Editing a nanobody against a Roadblock/LAMTOR2 domain protein

The target, a Roadblock/LAMTOR2 domain-containing protein from Methanomicrobiales: MLKQILNKFLILHDVQAAIVIQENGEIIQSMKSGIMIKEELQEVIATIMLDSKKTAAQFGNASLSMVFVEFSDHFLILGPVMEEFYLVVIAKNTANIGQITYEMKKNQDAIVSLL

The starting binder, a nanobody: EVQLQESGGGLVQAGGSLRLSCAASGRTSSLLDMGWFRQAPGKEREFVAEILLRIGSTYYADSVKGRFTISRDNAKNTVYLQMNSLKPEDTAVYYCAADDKWESDDYYWGQGTQVTVSS

Modelled complex:
Amino acid sequence: MLKQILNKFLILHDVQAAIVIQENGEIIQSMKSGIMIKEELQEVIATIMLDSKKTAAQFGNASLSMVFVEFSDHFLILGPVMEEFYLVVIAKNTANIGQITYEMKKNQDAIVSLL
Amino acid sequence: EVQLQESGGGLVQAGGSLRLSCAASGRTSSLLDMGWFRQAPGKEREFVAEILLRIGSTYYADSVKGRFTISRDNAKNTVYLQMNSLKPEDTAVYYCAADDKWESDDYYWGQGTQVTVSS
Repeated sequence: MLKQILNKFLILHDVQAAIVIQENGEIIQSMKSGIMIKEELQEVIATIMLDSKKTAAQFGNASLSMVFVEFSDHFLILGPVMEEFYLVVIAKNTANIGQITYEMKKNQDAIVSLL
Repeated sequence: EVQLQESGGGLVQAGGSLRLSCAASGRTSSLLDMGWFRQAPGKEREFVAEILLRIGSTYYADSVKGRFTISRDNAKNTVYLQMNSLKPEDTAVYYCAADDKWESDDYYWGQGTQVTVSS
């Protein structure tokens, strides 16, 4: 069930992975195509999300909506789906970010219902 | 590498119960989910049940909801399928399947265990 929803991201152009991860760094489910997720990535994602939440708190009542990290050839797009759970999308830098973020928001409730 | 070994299949009368086991061995710490599929002669392999190993959430095919229960034993790297109120249409080879966070191509599969439900 959850893999079926995550697969909706893998059919998007140049998306390489869709991952549901807990705040503590534990991967709950993933779909991947042509990429290897290294062990260290889990800890890095948890750190990015924690620090991003701290940053958002400095702007009053703002809550974190989306974190976007661009590398020379890849994007990492992270968004909360519910308390303690995040959706992470990894894509080539040629991917359609607008399409990806739209699908992340569109499928948020469905992902929550399966957690 | 992960290896899966099913056990617990057999012959049972309609209305009876059977408990399948799937023991995982090898690099099991990377597993994210385990579950069961089945294949009857002349039919495609179909989903039966799945459990997310980290949080324990379970999912079932409509045809087995209320009759089958998937569970896990964290200490033994084993999942179970408790099959109650068995019907002749449940007759199939039952396959254990698992997925991990490192491999993206396909499930790991067991060799399968035969379940036969007689009238």

The site on the target covers a strand and its approach (E26 to K32), a loop and helix (M36 to Q42), and both chain ends (M1 to K3 and S113 to L115). Numbering is sequential along each chain, not by an antibody scheme. All structures and outcomes here come from computer prediction, not from an assay. Each step edits the reference, the best binder so far, and is compared with it.

Step 1 changes Y to S at position 59 in CDR2. Y59 rests against target M1 and L114 and hydrogen-bonds to the L114 backbone. Does the variant gain or lose predicted affinity?

Result: Neither; predicted affinity is about the same, and the reference stays. S59 only grazes L114, but new contacts elsewhere, including binder E50 against target M1, may compensate.

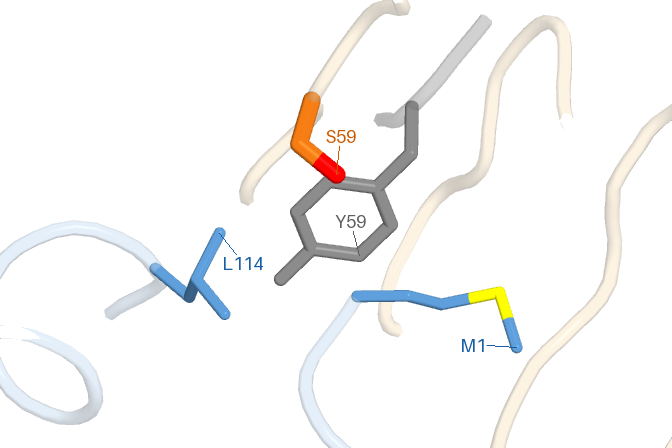
Y to S at position 59, with the old side chain gray, the new one orange, and target M1 and L114 blue. The close-ups each come from a single predicted structure, whose polar contacts are dashed; the description keeps to bonds found in a majority of the models.

Step 2 changes D to G at position 33, Y to K at 59 and D to K at 99. D33 in CDR1 hydrogen-bonds to target Q29, Y59 meets target M1 and L114, and D99 in CDR3 forms a salt bridge with target K3. Are these edits deleterious to predicted binding?

Result: Yes, they are predicted to be deleterious and are dropped. No reliable binding pose emerges. Repulsion between binder K99 and target K3 is plausible, though that edit is not isolated.

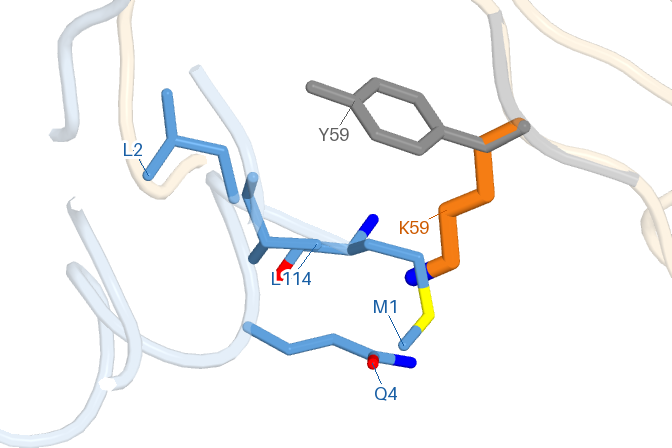
Y to K at position 59, overlaid on the reference pose near target M1, L2 and L114.

Step 3 changes D to S at position 33, R to N at 54 and S to N at 104. D33 bonds to target Q29, R54 in CDR2 pairs with target E26 and touches I28, and S104 in CDR3 grazes target K32. Does this help, hurt, or prove neutral?

Result: Neutral in the prediction, so the reference stays. The Q29 bond and E26 salt bridge disappear, while N54 keeps the I28 contact. A new bond from binder D105 to the target K32 backbone may offset the losses.

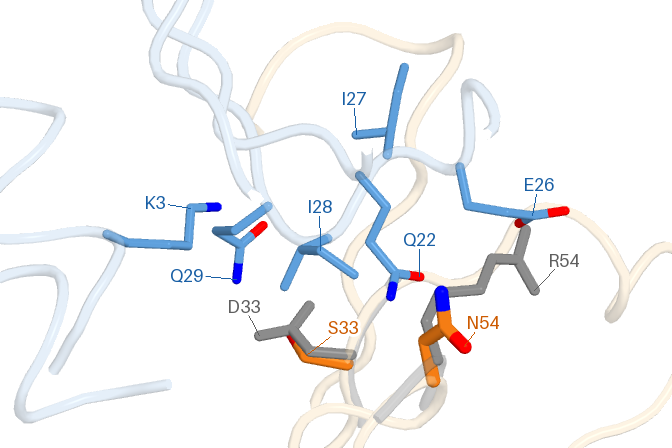
R to N at position 54 and D to S at 33, near target E26, I28 and Q29.

Step 4 changes L to F at position 32, D to G at 100 and S to R at 104. L32 in CDR1 lies against target I27 and Q29. In CDR3, the D100 backbone bonds to target K32, which S104 brushes. Does predicted affinity rise or fall?

Result: Predicted affinity falls, and the edits are dropped. There is no dependable pose to explain why, although glycine could loosen CDR3 and arginine could repel target K32.

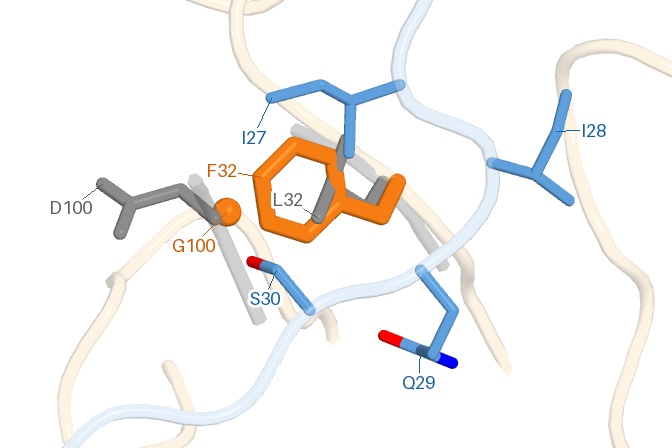
L to F at position 32 and D to G at 100, near target I27 to S30.

Step 5 changes D to N at position 33 and S to R at 57. D33 bonds to target Q29, and S57 in CDR2 to the target L115 backbone. Is this pair deleterious to modelled binding?

Result: No; it is predicted to be advantageous and becomes the reference. N33 keeps the Q29 bond, while R57 bonds to the backbones of target S113 and L115 and lies against L114. Arginine probably suits the exposed carbonyls at this helix end, though either edit could contribute.

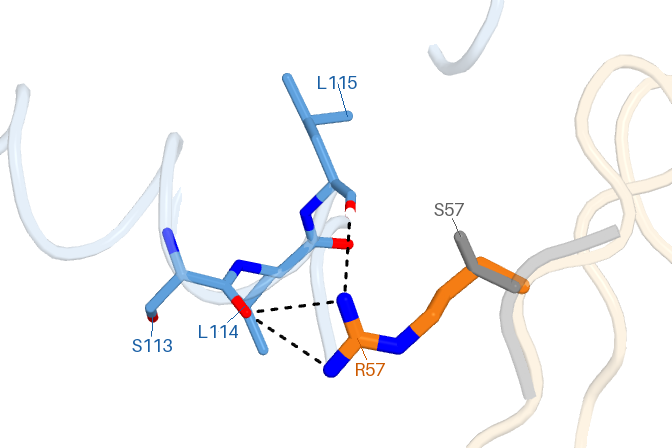
S to R at position 57, beside target S113, L114 and L115.

Step 6 changes E to M at position 50, W to F at 102 and D to S at 105. E50 in CDR2 skims target M1, K3 and Q29. In CDR3, W102 covers target I37, K38 and E39, and D105 touches target K32. Do the edits help, hurt, or make no difference?

Result: They hurt predicted binding greatly and are dropped. The binder cannot be placed reliably, so contacts cannot identify the cause.

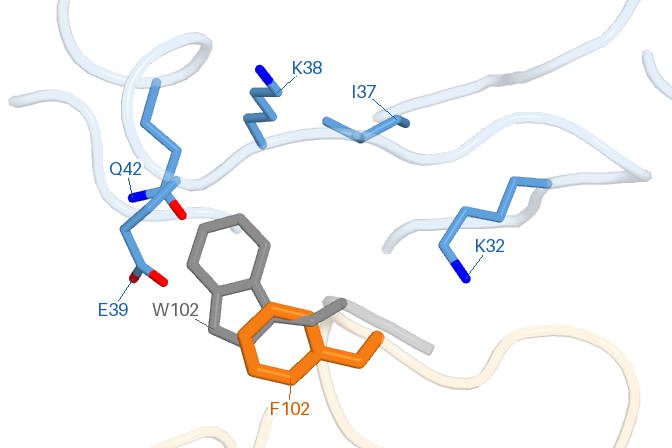
W to F at position 102, near target I37, K38 and E39.

Step 7 changes L to A at position 32, W to F at 102 and D to S at 105. L32 touches target I27 and Q29, W102 target I37 to E39, and D105 target K32. Does the variant gain or lose predicted affinity?

Result: It gains predicted affinity and becomes the reference. A32 retains only Q29. F102 nestles among target I27, I37, E39 and Q42, bonding backbone to backbone with I37. S105 touches target M31 and forms backbone-mediated bonds with K3 and K32, while binder R27 gains a salt bridge to target E39. Smaller side chains may together let CDR3 settle closer. The edits shared with step 6 also cast suspicion on its M50.

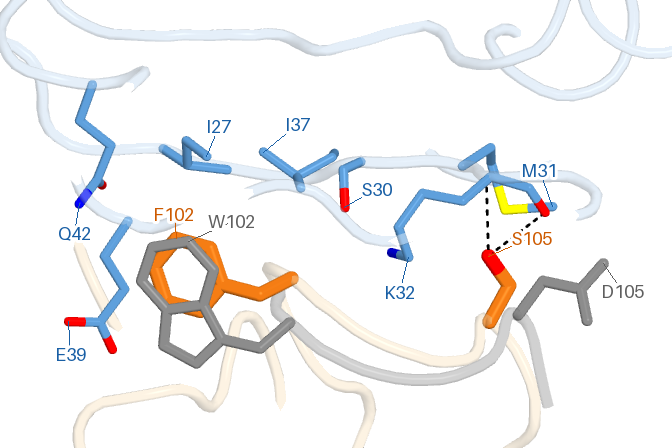
W to F at position 102 and D to S at 105, near target I27, M31, K32 and I37.

Step 8 changes R to P at position 57 and F to L at 102. R57 holds the target's C-terminal backbone, and F102 sits among target I27, I37, E39 and Q42. Are the edits deleterious to computed binding?

Result: Yes, severely so in the prediction, and they are dropped. No trustworthy pose remains. Proline cannot donate arginine's hydrogen bonds and leucine lacks the broad ring, so either may be responsible.

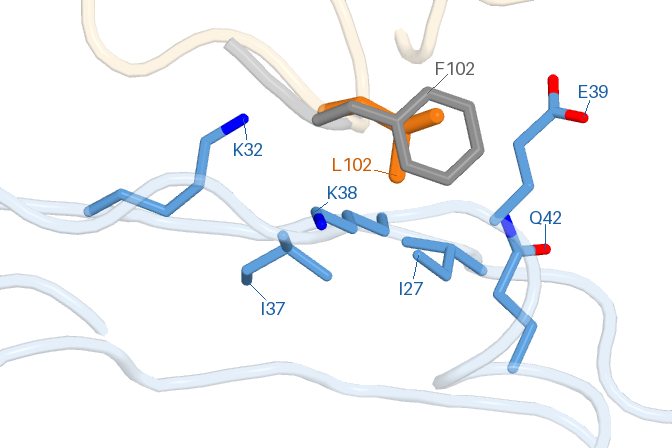
F to L at position 102, near target I27, I37, E39 and Q42.

Step 9 changes I to M at position 55, R to N at 57 and D to W at 99. I55 in CDR2 contacts target I28, F85 and L115, and R57 bonds to target S113 and L115. D99 pairs with target K3 and bonds to Q29. Is the effect helpful, harmful, or neutral?

Result: Very harmful to predicted binding; the reference stays. The pose is uncertain. A bulky ring replacing the charged partner of K3 could be costly, but the edits cannot be separated.

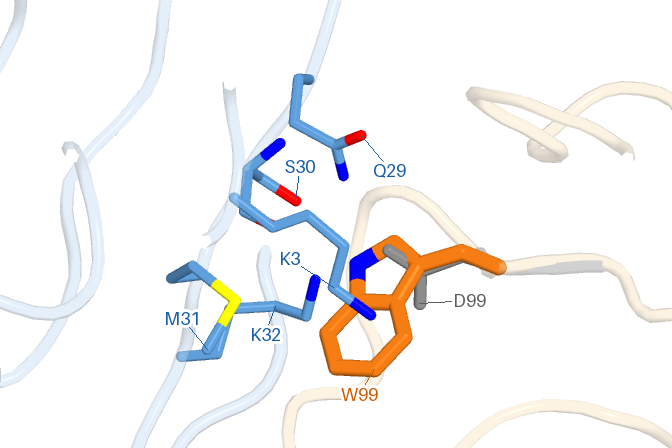
D to W at position 99, overlaid on the reference pose near target K3 and Q29.

Step 10 changes A to L at position 32, R to S at 57 and S to D at 105. A32 touches target Q29, R57 target S113 to L115, and S105 target K3, M31 and K32. Does predicted affinity rise or fall?

Result: Predicted affinity falls sharply, and the reference stays. L32 regains target I27, but S57 scarcely reaches the target's C-terminus and D105 contacts only K32. Binder R27 also loses its salt bridge. Weaker anchoring at several points probably adds up.

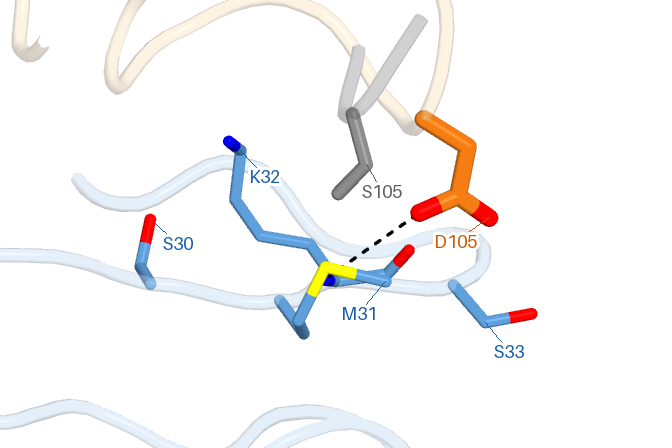
S to D at position 105, near target S30 to S33.

Step 11 changes E to I at position 50. In the reference, E50 lies against target M1. Is this edit deleterious to modelled binding?

Result: Yes, it is predicted to be highly deleterious and is dropped. No convincing pose forms, which the modest M1 contact hardly explains. Glutamate's charge may complement the target's amino terminus and nearby K3.

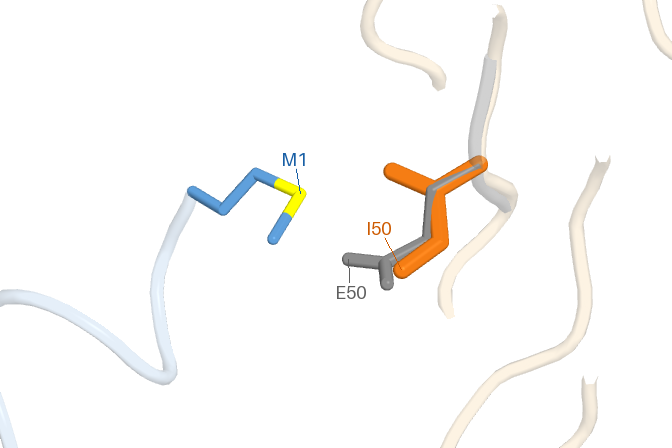
E to I at position 50, overlaid on the reference pose beside target M1.

Step 12 changes R to Q at position 54. R54 hydrogen-bonds to target Q22 and leans on E26 and I28. Does the edit help, hurt, or prove neutral?

Result: It helps predicted binding and is carried forward. Q54 keeps only I28, so the contacts do not explain the gain. A shorter, neutral side chain may be easier to accommodate, although asparagine brings no net gain among the edits of step 3.

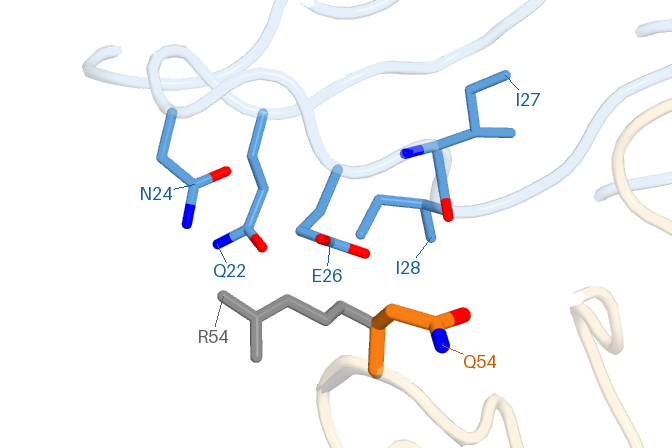
R to Q at position 54, near target Q22, E26 and I28.

Step 13 changes Q to R at position 54, R to S at 57 and K to A at 101. Q54 touches target I28, and R57 bonds to the target backbone from S113 to L115. K101 in CDR3 pairs with target E26, touches I27 and bonds through its backbone to S30. Is predicted affinity gained or lost?

Result: Much predicted affinity is lost, and the reference stays. R54 forms a salt bridge with E26, while A101 loses that pairing but keeps its other contacts. S57 gives up the C-terminal bonds. All three edits may contribute.

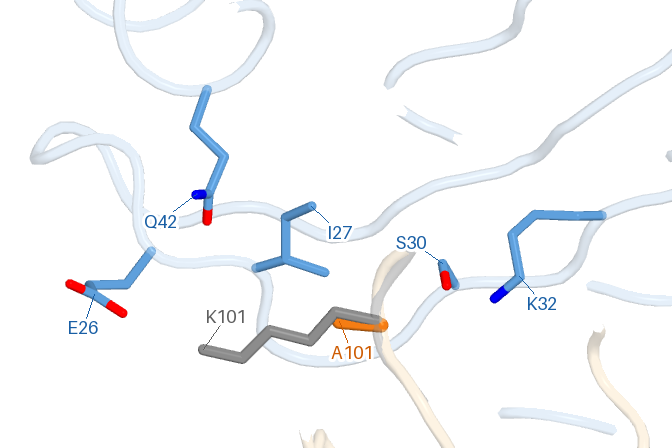
K to A at position 101, near target E26, I27 and S30.

Step 14 changes D to S at position 100. D100 bonds through its backbone to target K32. Is this deleterious to predicted binding?

Result: No, it is predicted to be neutral, and the reference keeps D100. S100 makes the same bond, probably because that bond needs no aspartate side chain.

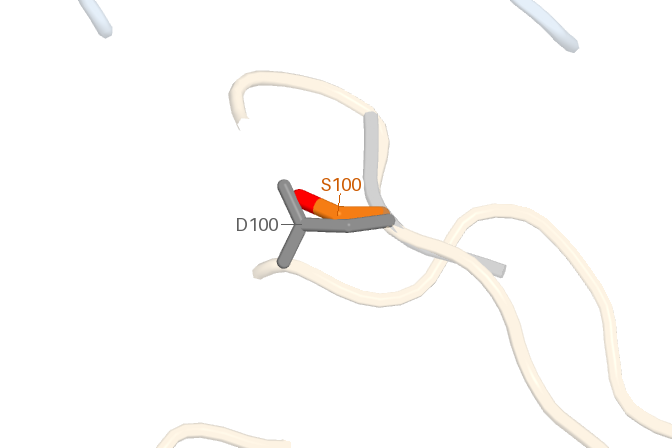
D to S at position 100, with no target residue close enough to draw.

Step 15 changes R to T at position 57, Y to D at 59 and F to L at 102. R57 holds target S113 to L115, Y59 meets target M1 and L114, and F102 contacts target I27, I37, E39 and Q42. Does this help, hurt, or make no difference?

Result: It hurts predicted binding and is dropped. T57 touches L115 without hydrogen bonds, D59 bonds to the M1 backbone instead of L114, and L102 loses I27 and Q42. The losses seem to outweigh the new contacts at M1.

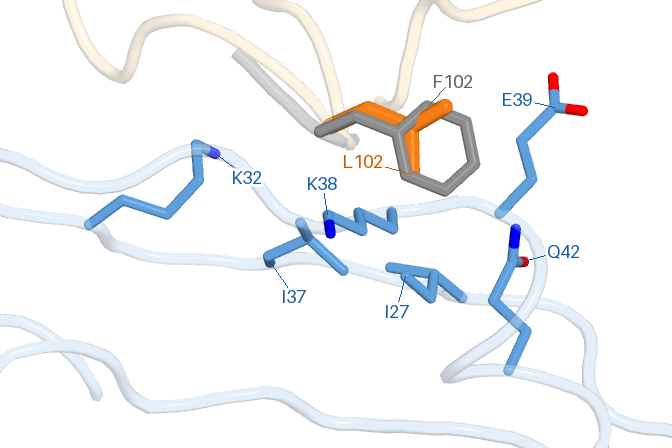
F to L at position 102, near target I27, I37, E39 and Q42.

Step 16 changes D to R at position 100, F to L at 102 and S to D at 105. D100 bonds to target K32, F102 spans target I27, I37, E39 and Q42, and S105 meets target K3, M31 and K32. Does predicted affinity rise or fall?

Result: Predicted affinity falls steeply, and the reference stays. R100 loses the backbone bond, L102 retains only I27 and I37, and D105 trades serine's contacts for a salt bridge with K32. That charge pair apparently cannot make up for a poorer CDR3 fit.

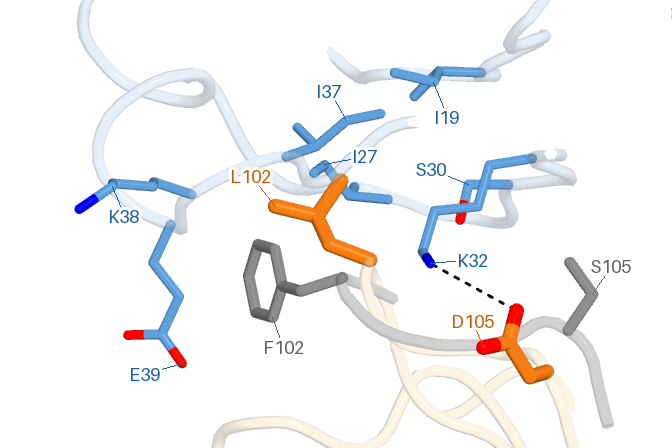
F to L at position 102 and S to D at 105, near target I27, K32 and I37.

Step 17 changes E to M at position 50 and D to S at 100. E50 lightly brushes target M1, and the D100 backbone bonds to target K32. Is the pair deleterious to computed binding?

Result: Yes, strongly so in the prediction, and it is dropped. M50 rests against M1 and S100 keeps its bond, so contacts do not explain the loss. Because S100 alone is neutral, M50 is the likely cause, again suggesting a role for glutamate's charge.

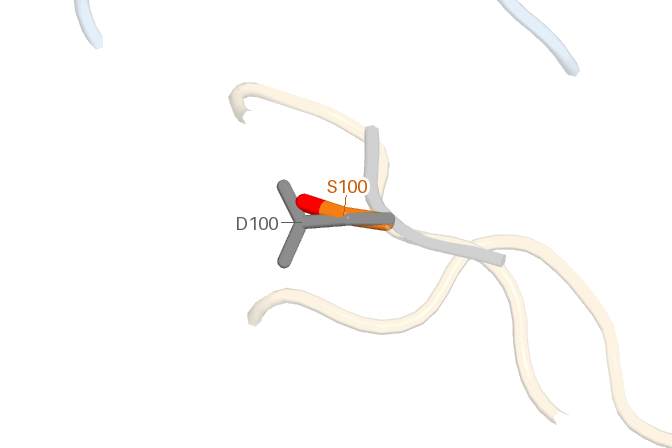
D to S at position 100, with no target residue near enough to appear.

The best design comes from step 12: EVQLQESGGGLVQAGGSLRLSCAASGRTSSLANMGWFRQAPGKEREFVAEILLQIGRTYYADSVKGRFTISRDNAKNTVYLQMNSLKPEDTAVYYCAADDKFESSDYYWGQGTQVTVSS

It carries A32, N33, Q54, R57, F102 and S105. It is predicted to bind far better than the start, with moderate confidence in the modelled interface.

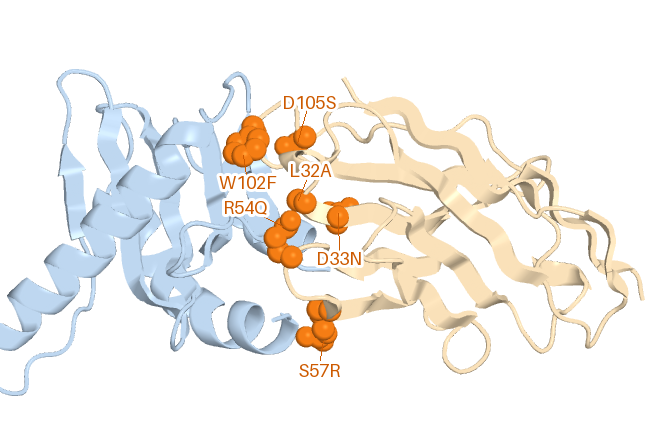
The final complex, with the target pale blue, the binder pale orange, and side chains that differ from the start as orange spheres.

The predictions favor a binder that holds both target chain ends and the strand around Q29. In CDR2, they favor a long hydrogen-bond donor, R57, at the target's C-terminal backbone, hydrophobic I55 against target I28, F85 and L115, neutral Q54, and acidic E50 despite its sparse contacts. In CDR3, the favored design pairs D99 with target K3 and K101 with target E26, sets aromatic F102 between target I27 and I37, and places small, polar S105 beside target M31 and K32. In CDR1, small A32 and polar N33 meet target Q29. Serine is tolerated at binder position 59 or 100.

The predictions disfavor hydrophobic replacements for E50. They also disfavor combinations that shorten R57, put leucine at 102, restore aspartate at 105, or replace D99 or K101, although those edits appear only in groups and their individual costs remain uncertain.